The target is a VapC family toxin from a type II toxin-antitoxin system of a Candidatus Bathyarchaeota archaeon.

Target sequence: MERNEEIVVDASVVVKWFVEEEYSTEALKLRNDYVVRLIDVVAPALLPFEVLNALRYNPEFGEKDLKEVAEALMKYDLWLFPILGKLAERTIENALKYDITIYDSSYISLAEVEDKPLYTADEKLLMKLKGNFYAHHITEYKRKI

Starting minibinder sequence: MRSSSSKKEFRKIDKELMKLIFKAFEVDSEEEAEEMLEEVREVIEELLEKVDDEELEDQIEDFEFAIEVFLRRKFQ

All structures and outcomes here are computed predictions about the binding interface, not measurements.

## Candidate 1: M1K + F22Y + R73M

Q: Binder F22, in helix 1, rests against target A72, K75 and Y76. The binder's loop residue M1 has no lasting contact, and its R73, in helix 3, grazes target V36 and L38. What does M1K + F22Y + R73M do?

A: Predicted binding is weaker, so the starting design remains the parent sequence. The binder cannot be placed reliably, leaving no contacts to explain the loss.

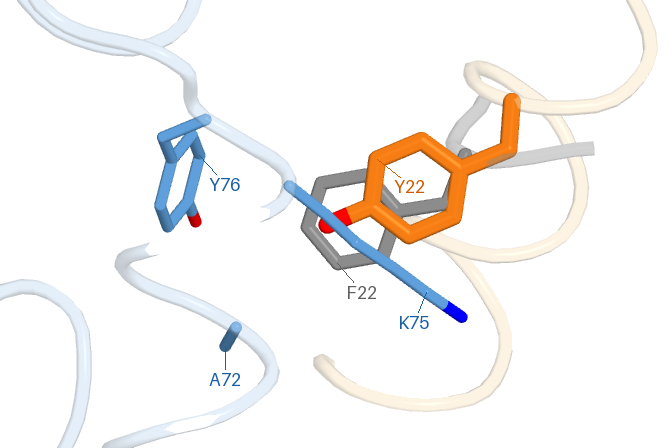
F22Y is shown near target A72, K75 and Y76, with the old side chain gray, the new one orange and target residues blue. These views use one predicted model apiece and draw its polar contacts as dashes; the text follows the consensus of the predictions, so the two can differ.

## Candidate 2: R2I + R11V + A66G

Q: In the binder, loop residue R2 brushes target E20, R11 in helix 1 lies against target V19 and E20, and A66 in helix 3 meets target V36. How does R2I + R11V + A66G fare?

A: Computed binding goes down, and no dependable pose emerges. Glycine and valine favor helices less than the residues they replace, which may contribute, but no single replacement can be blamed.

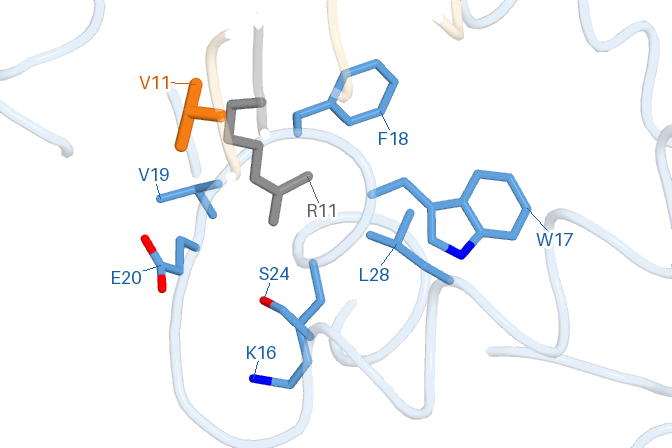
R11V is shown with target residues including F18, V19 and E20.

## Candidate 3: R72D

Q: Binder R72, in helix 3, has no steady partner on the target. Does reversing its charge with R72D matter?

A: Predicted binding is essentially unchanged, and the parent sequence is kept. Aspartate finds no partner either, so this position probably lies outside the interface.

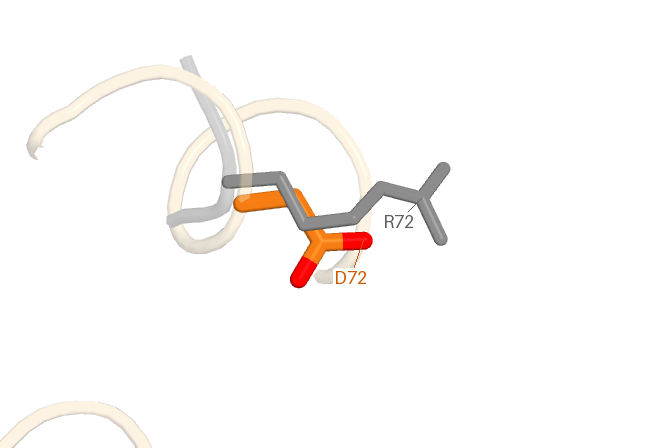
R72D is shown with the old binder laid onto the new pose and no target residue close enough to draw.

## Candidate 4: K7Y + Q59E

Q: Binder K7, in helix 1, leans on target E20, while binder Q59, in helix 3, makes no lasting contact. What follows from K7Y + Q59E?

A: Computed binding goes up sharply, and this becomes the parent sequence. Binder Y7 still meets target E20, and binder E59 forms salt bridges with target K29 and R143. The pose shifts, bringing binder F63 onto target V35 and V36, and binder A66 onto target I145. Pairing opposite charges plausibly draws helix 3 in, although either replacement could contribute to the gain.

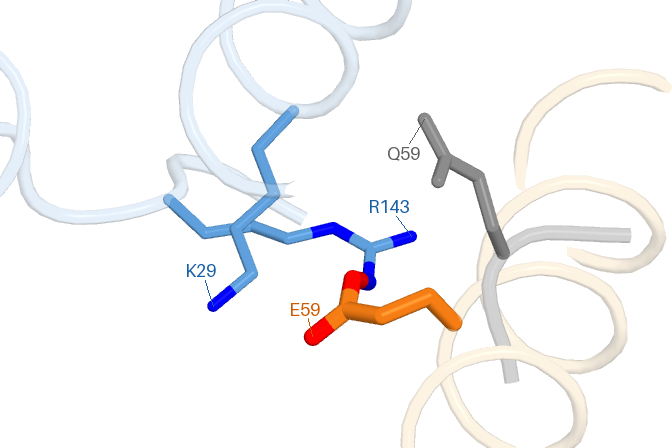
Q59E is shown beside target K29 and R143, with the old binder laid onto the new pose.

## Candidate 5: F63N

Q: The ring of binder F63, in helix 3, now covers target N32, V35 and V36. What happens with the smaller, polar side chain of F63N?

A: This is a far poorer predicted binder. The asparagine hydrogen bonds to target R31, the pose moves, and binder R11 loses hydrogen bonds to the backbone of target W17 and V19. A polar contact apparently cannot make up for uncovering the hydrophobic valines.

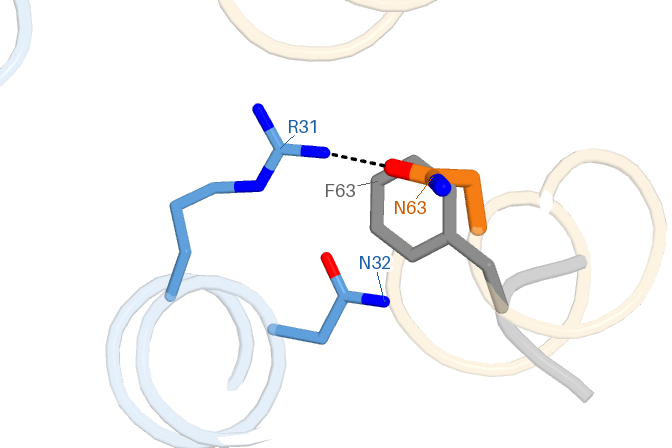
F63N is shown near target R31 and N32, with the old binder laid onto the new pose.

## Candidate 6: Y7R

Q: Binder Y7 lies against the acidic target E20. What does a positive charge there, Y7R, bring?

A: Predicted binding is much weaker. Arginine touches target E20 without forming a salt bridge, and binder E59 loses its packing against target K29 and R143. With lysine here in the weaker starting design too, the position seems to prefer a ring to a flexible, basic side chain.

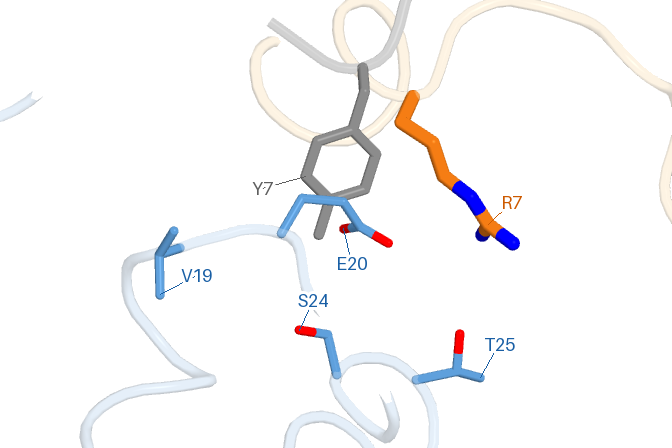
Y7R is shown with target V19, E20, S24 and T25.

## Candidate 7: F63W

Q: Binder F63 spans target N32, V35 and V36. How does the larger ring of F63W compare?

A: Computed binding goes down steeply. Tryptophan keeps target N32 and V35 but misses V36, and binder R11 comes away from target V19. Taken with the asparagine result, this suggests that the site needs phenylalanine's shape as well as its hydrophobicity.

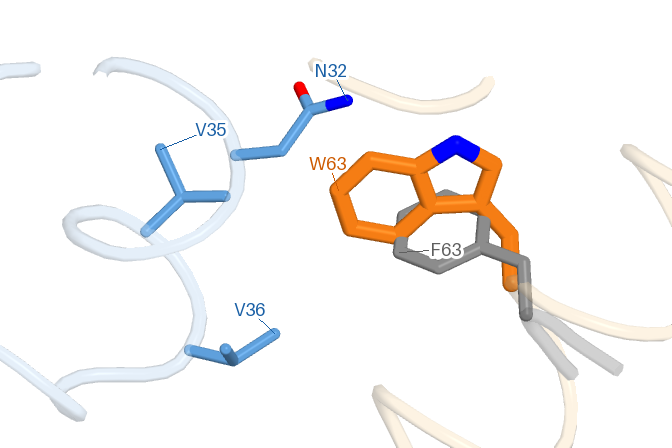
F63W is shown at target N32, V35 and V36, with the old binder laid onto the new pose.

## Candidate 8: K15R + F70W

Q: Binder K15, in helix 1, forms a salt bridge with target E68, and binder F70, in helix 3, sits on target V36 and R37. What comes of K15R + F70W?

A: Computed binding holds about level, and neither replacement is kept. The arginine gives up the bridge and only skims target F18, while the tryptophan retains target V36. Elsewhere, target K29 trades its salt bridge from binder E59 to E55, and binder M18 gains target Y76. Gains and losses may roughly cancel.

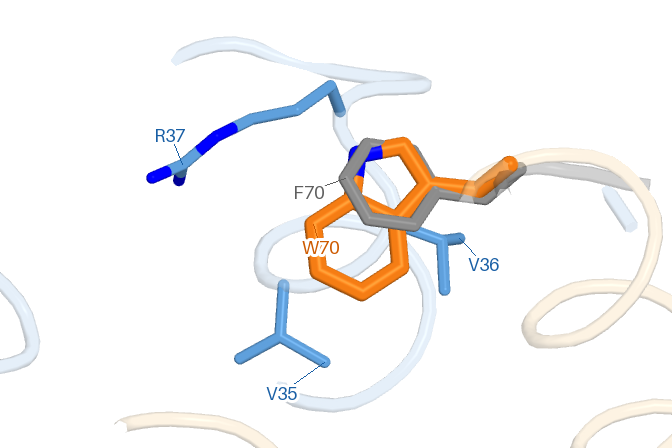
F70W is shown beside target V35, V36 and R37.

## Candidate 9: R11N + F22Y + I67V

Q: Binder R11 hydrogen bonds to the backbone of target K16, W17 and V19. Binder F22 contacts target K75 and Y76, and binder I67, in helix 3, just reaches target V36. What about R11N + F22Y + I67V?

A: The combination is predicted to impair binding severely, and it yields no reliable pose. Asparagine may be too short to make arginine's hydrogen bonds. F22Y has again accompanied an uncertain pose, which makes its added hydroxyl suspect, but it is not tested alone.

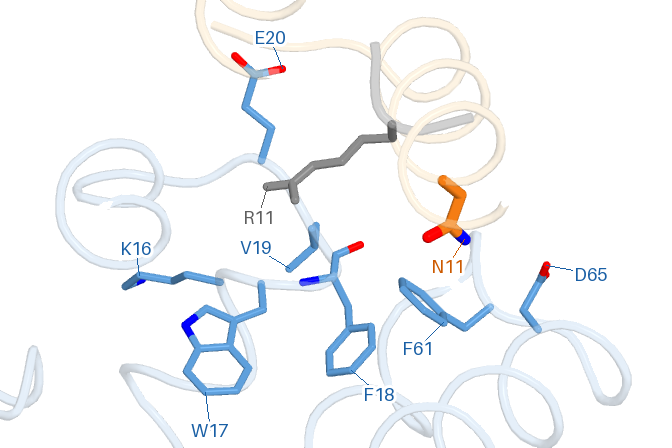
R11N is shown with target residues including K16, W17 and V19.

## Candidate 10: D14N + F25Y + I67A

Q: In binder helix 1, D14 forms a salt bridge with target R31, and F25 rests on target V35 and R37. Binder I67 grazes target V36. Where does D14N + F25Y + I67A lead?

A: Predicted binding is far weaker. In a shifted pose, the asparagine offers target R31 only a hydrogen bond, the tyrosine hardly reaches target V35 and R37, and the alanine has no stable contact. Lost charge pairing and looser packing could both be responsible.

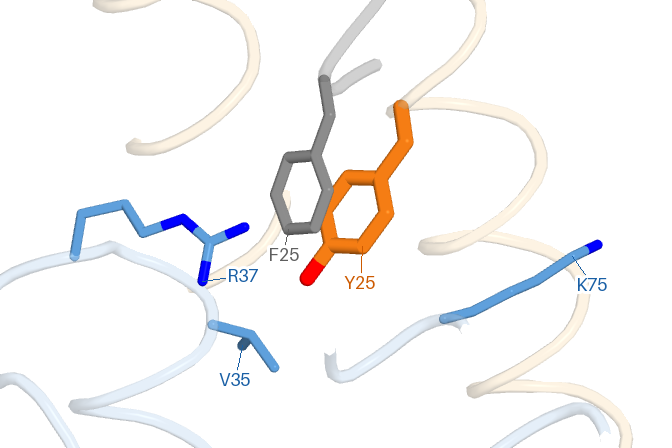
F25Y is shown near target V35, R37 and K75.

## Candidate 11: A66R

Q: The small binder A66 is tucked against target V36 and I145. What is the effect of a long, charged side chain, A66R?

A: Computed binding goes down a long way. Arginine does gain a salt bridge with target D33 and hydrogen bonds to the backbone of target N32 and I145. However, it sits near the positive target R143, and the pose shifts, loosening binder R11 from target V19 and binder E59 from target K29. Bulk and repulsion probably outweigh the new bonds.

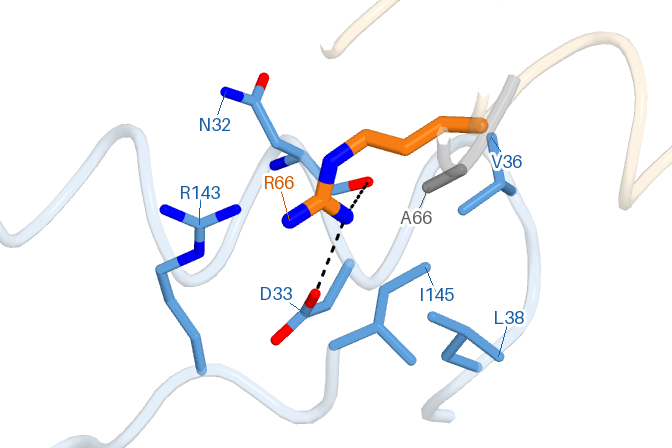
A66R is shown among target residues including N32, D33, R143 and I145.

## Candidate 12: R2Q + D62S + F70N

Q: Binder R2 now has no steady contact, binder D62 in helix 3 forms a salt bridge with target R143, and binder F70 lies on target V36 and R37. How does R2Q + D62S + F70N turn out?

A: It is a better predicted binder and becomes the parent sequence. The glutamine stays free, the serine only brushes target R143, and the asparagine settles against target V36 and L38. As the pose shifts, binder M18 gains target Y76, while binder R11 meets target F61 and loses hydrogen bonds to target W17 and V19. The new seating may help, but the contacts do not clearly explain the gain or single out a replacement.

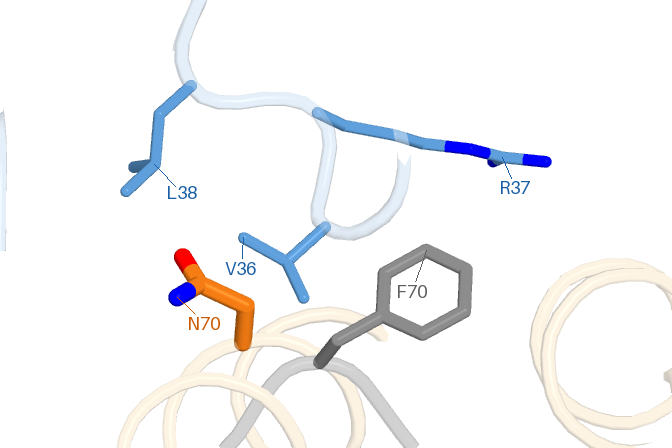
F70N is shown beside target V36, R37 and L38.

## Candidate 13: R11L

Q: In this parent sequence, binder R11 touches target F61 and forms a salt bridge with target D65. What happens when R11L makes it nonpolar?

A: Predicted binding is stronger, and R11L is carried forward. Leucine nestles against target F18 and V19, and neighboring binder F10 regains contact with target L28. Covering this hydrophobic patch seems to be worth more than the salt bridge.

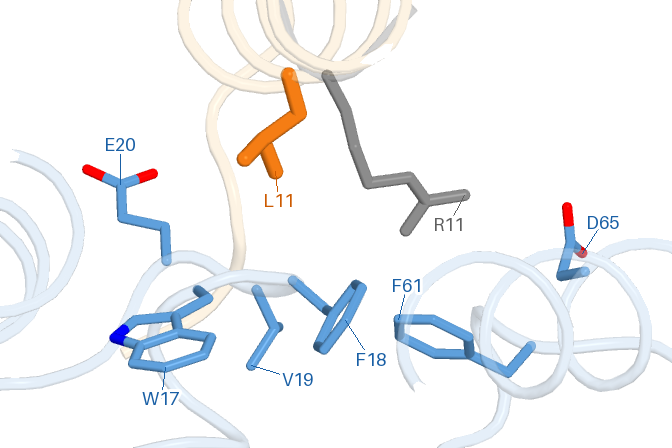
R11L is shown with target residues including F18, V19, F61 and D65.

## Candidate 14: L11M + E59K + A66D

Q: Binder L11 covers target F18 and V19, and binder A66 meets target I145. Binder E59 lies against target K29, hydrogen bonds to target N32 and pairs with target R143. What does L11M + E59K + A66D do?

A: Computed binding goes down heavily. Methionine keeps only target F18, and lysine leaves glutamate's partners for target T25. Aspartate forms a salt bridge with target R143 but approaches the like-charged target D33. The charge reversal at binder position 59 is a plausible cause, though all three may contribute.

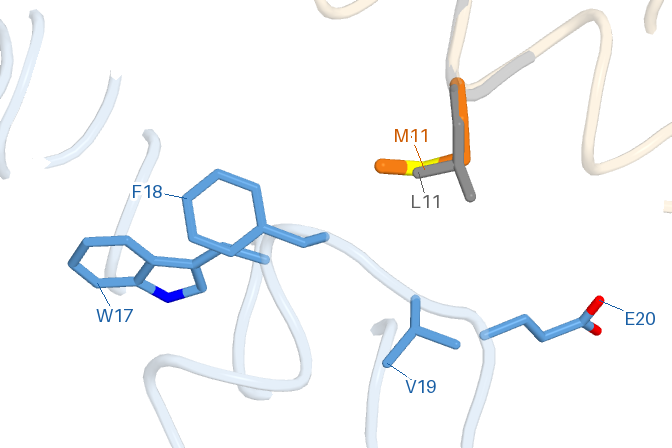
L11M is shown near target W17, F18, V19 and E20.

## Candidate 15: E54D

Q: Binder E54, in helix 3, makes no lasting contact with the target. Does shortening it with E54D change anything?

A: Predicted binding stays about the same, and the replacement is not kept. Aspartate is likewise unengaged, so side chain length here probably matters little.

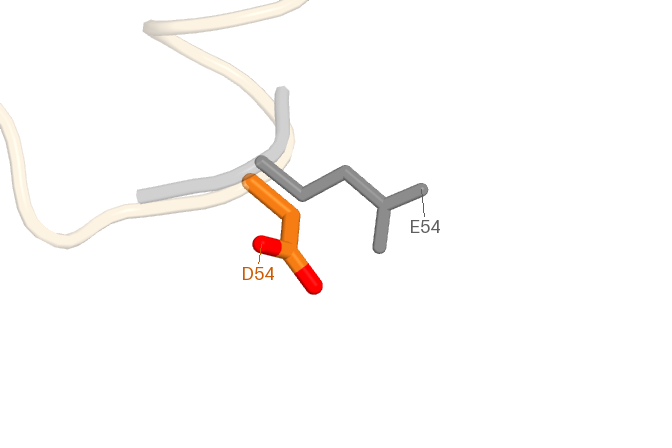
E54D is shown with no target residue near enough to draw.

## Candidate 16: F25N

Q: Binder F25 now presses on target V36 and R37, and its backbone hydrogen bonds to that arginine. What results from F25N?

A: The replacement is predicted to impair binding greatly. Asparagine hydrogen bonds to the backbone of target V35, but the pose shifts, pulling binder L11 off target F18 and V19 and binder M18 off target Y76. The ring likely anchors helix 1, which would explain losses several turns away.

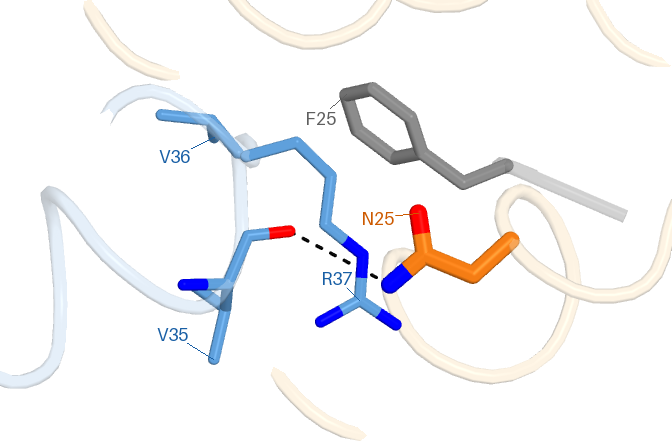
F25N is shown beside target V35, V36 and R37.

## The final design and what the predictions favor

The best design is candidate 13, carrying R2Q + K7Y + R11L + Q59E + D62S + F70N. Its predicted binding is far stronger than that of the starting design, and its interface is modelled with confidence.

Final sequence: MQSSSSYKEFLKIDKELMKLIFKAFEVDSEEEAEEMLEEVREVIEELLEKVDDEELEDEIESFEFAIEVNLRRKFQ

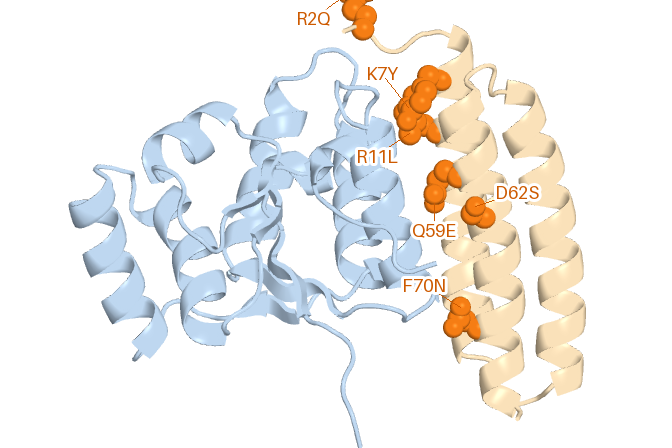
The whole final complex is shown with the target pale blue, the binder pale orange and side chains that differ from the start as orange spheres.

On binder helix 1, the predictions favor tyrosine at position 7 against target E20, leucine at 11 on target F18 and V19, and phenylalanine at 25 on target V36 and R37. Binder M18, I21 and F22 add hydrophobic cover around target V35, while binder D14 and K15 pair with target R31 and E68, respectively, although none of these five is tested alone.

On binder helix 3, they favor phenylalanine at 63 over target N32, V35 and V36, and a small residue such as alanine at 66 beside target I145. An acidic side chain at 59, facing target K29 and R143, also appears favorable, as do serine at 62 and asparagine at 70, but that evidence comes from combined replacements.

The predictions argue against trading the binder's rings at 25 or 63 for small polar groups, enlarging the ring at 63, or placing arginine at 7 or 66. A positive charge at 59 is probably best avoided too. On this target, a new hydrogen bond or salt bridge is unlikely to improve predicted binding if it unseats the hydrophobic contacts.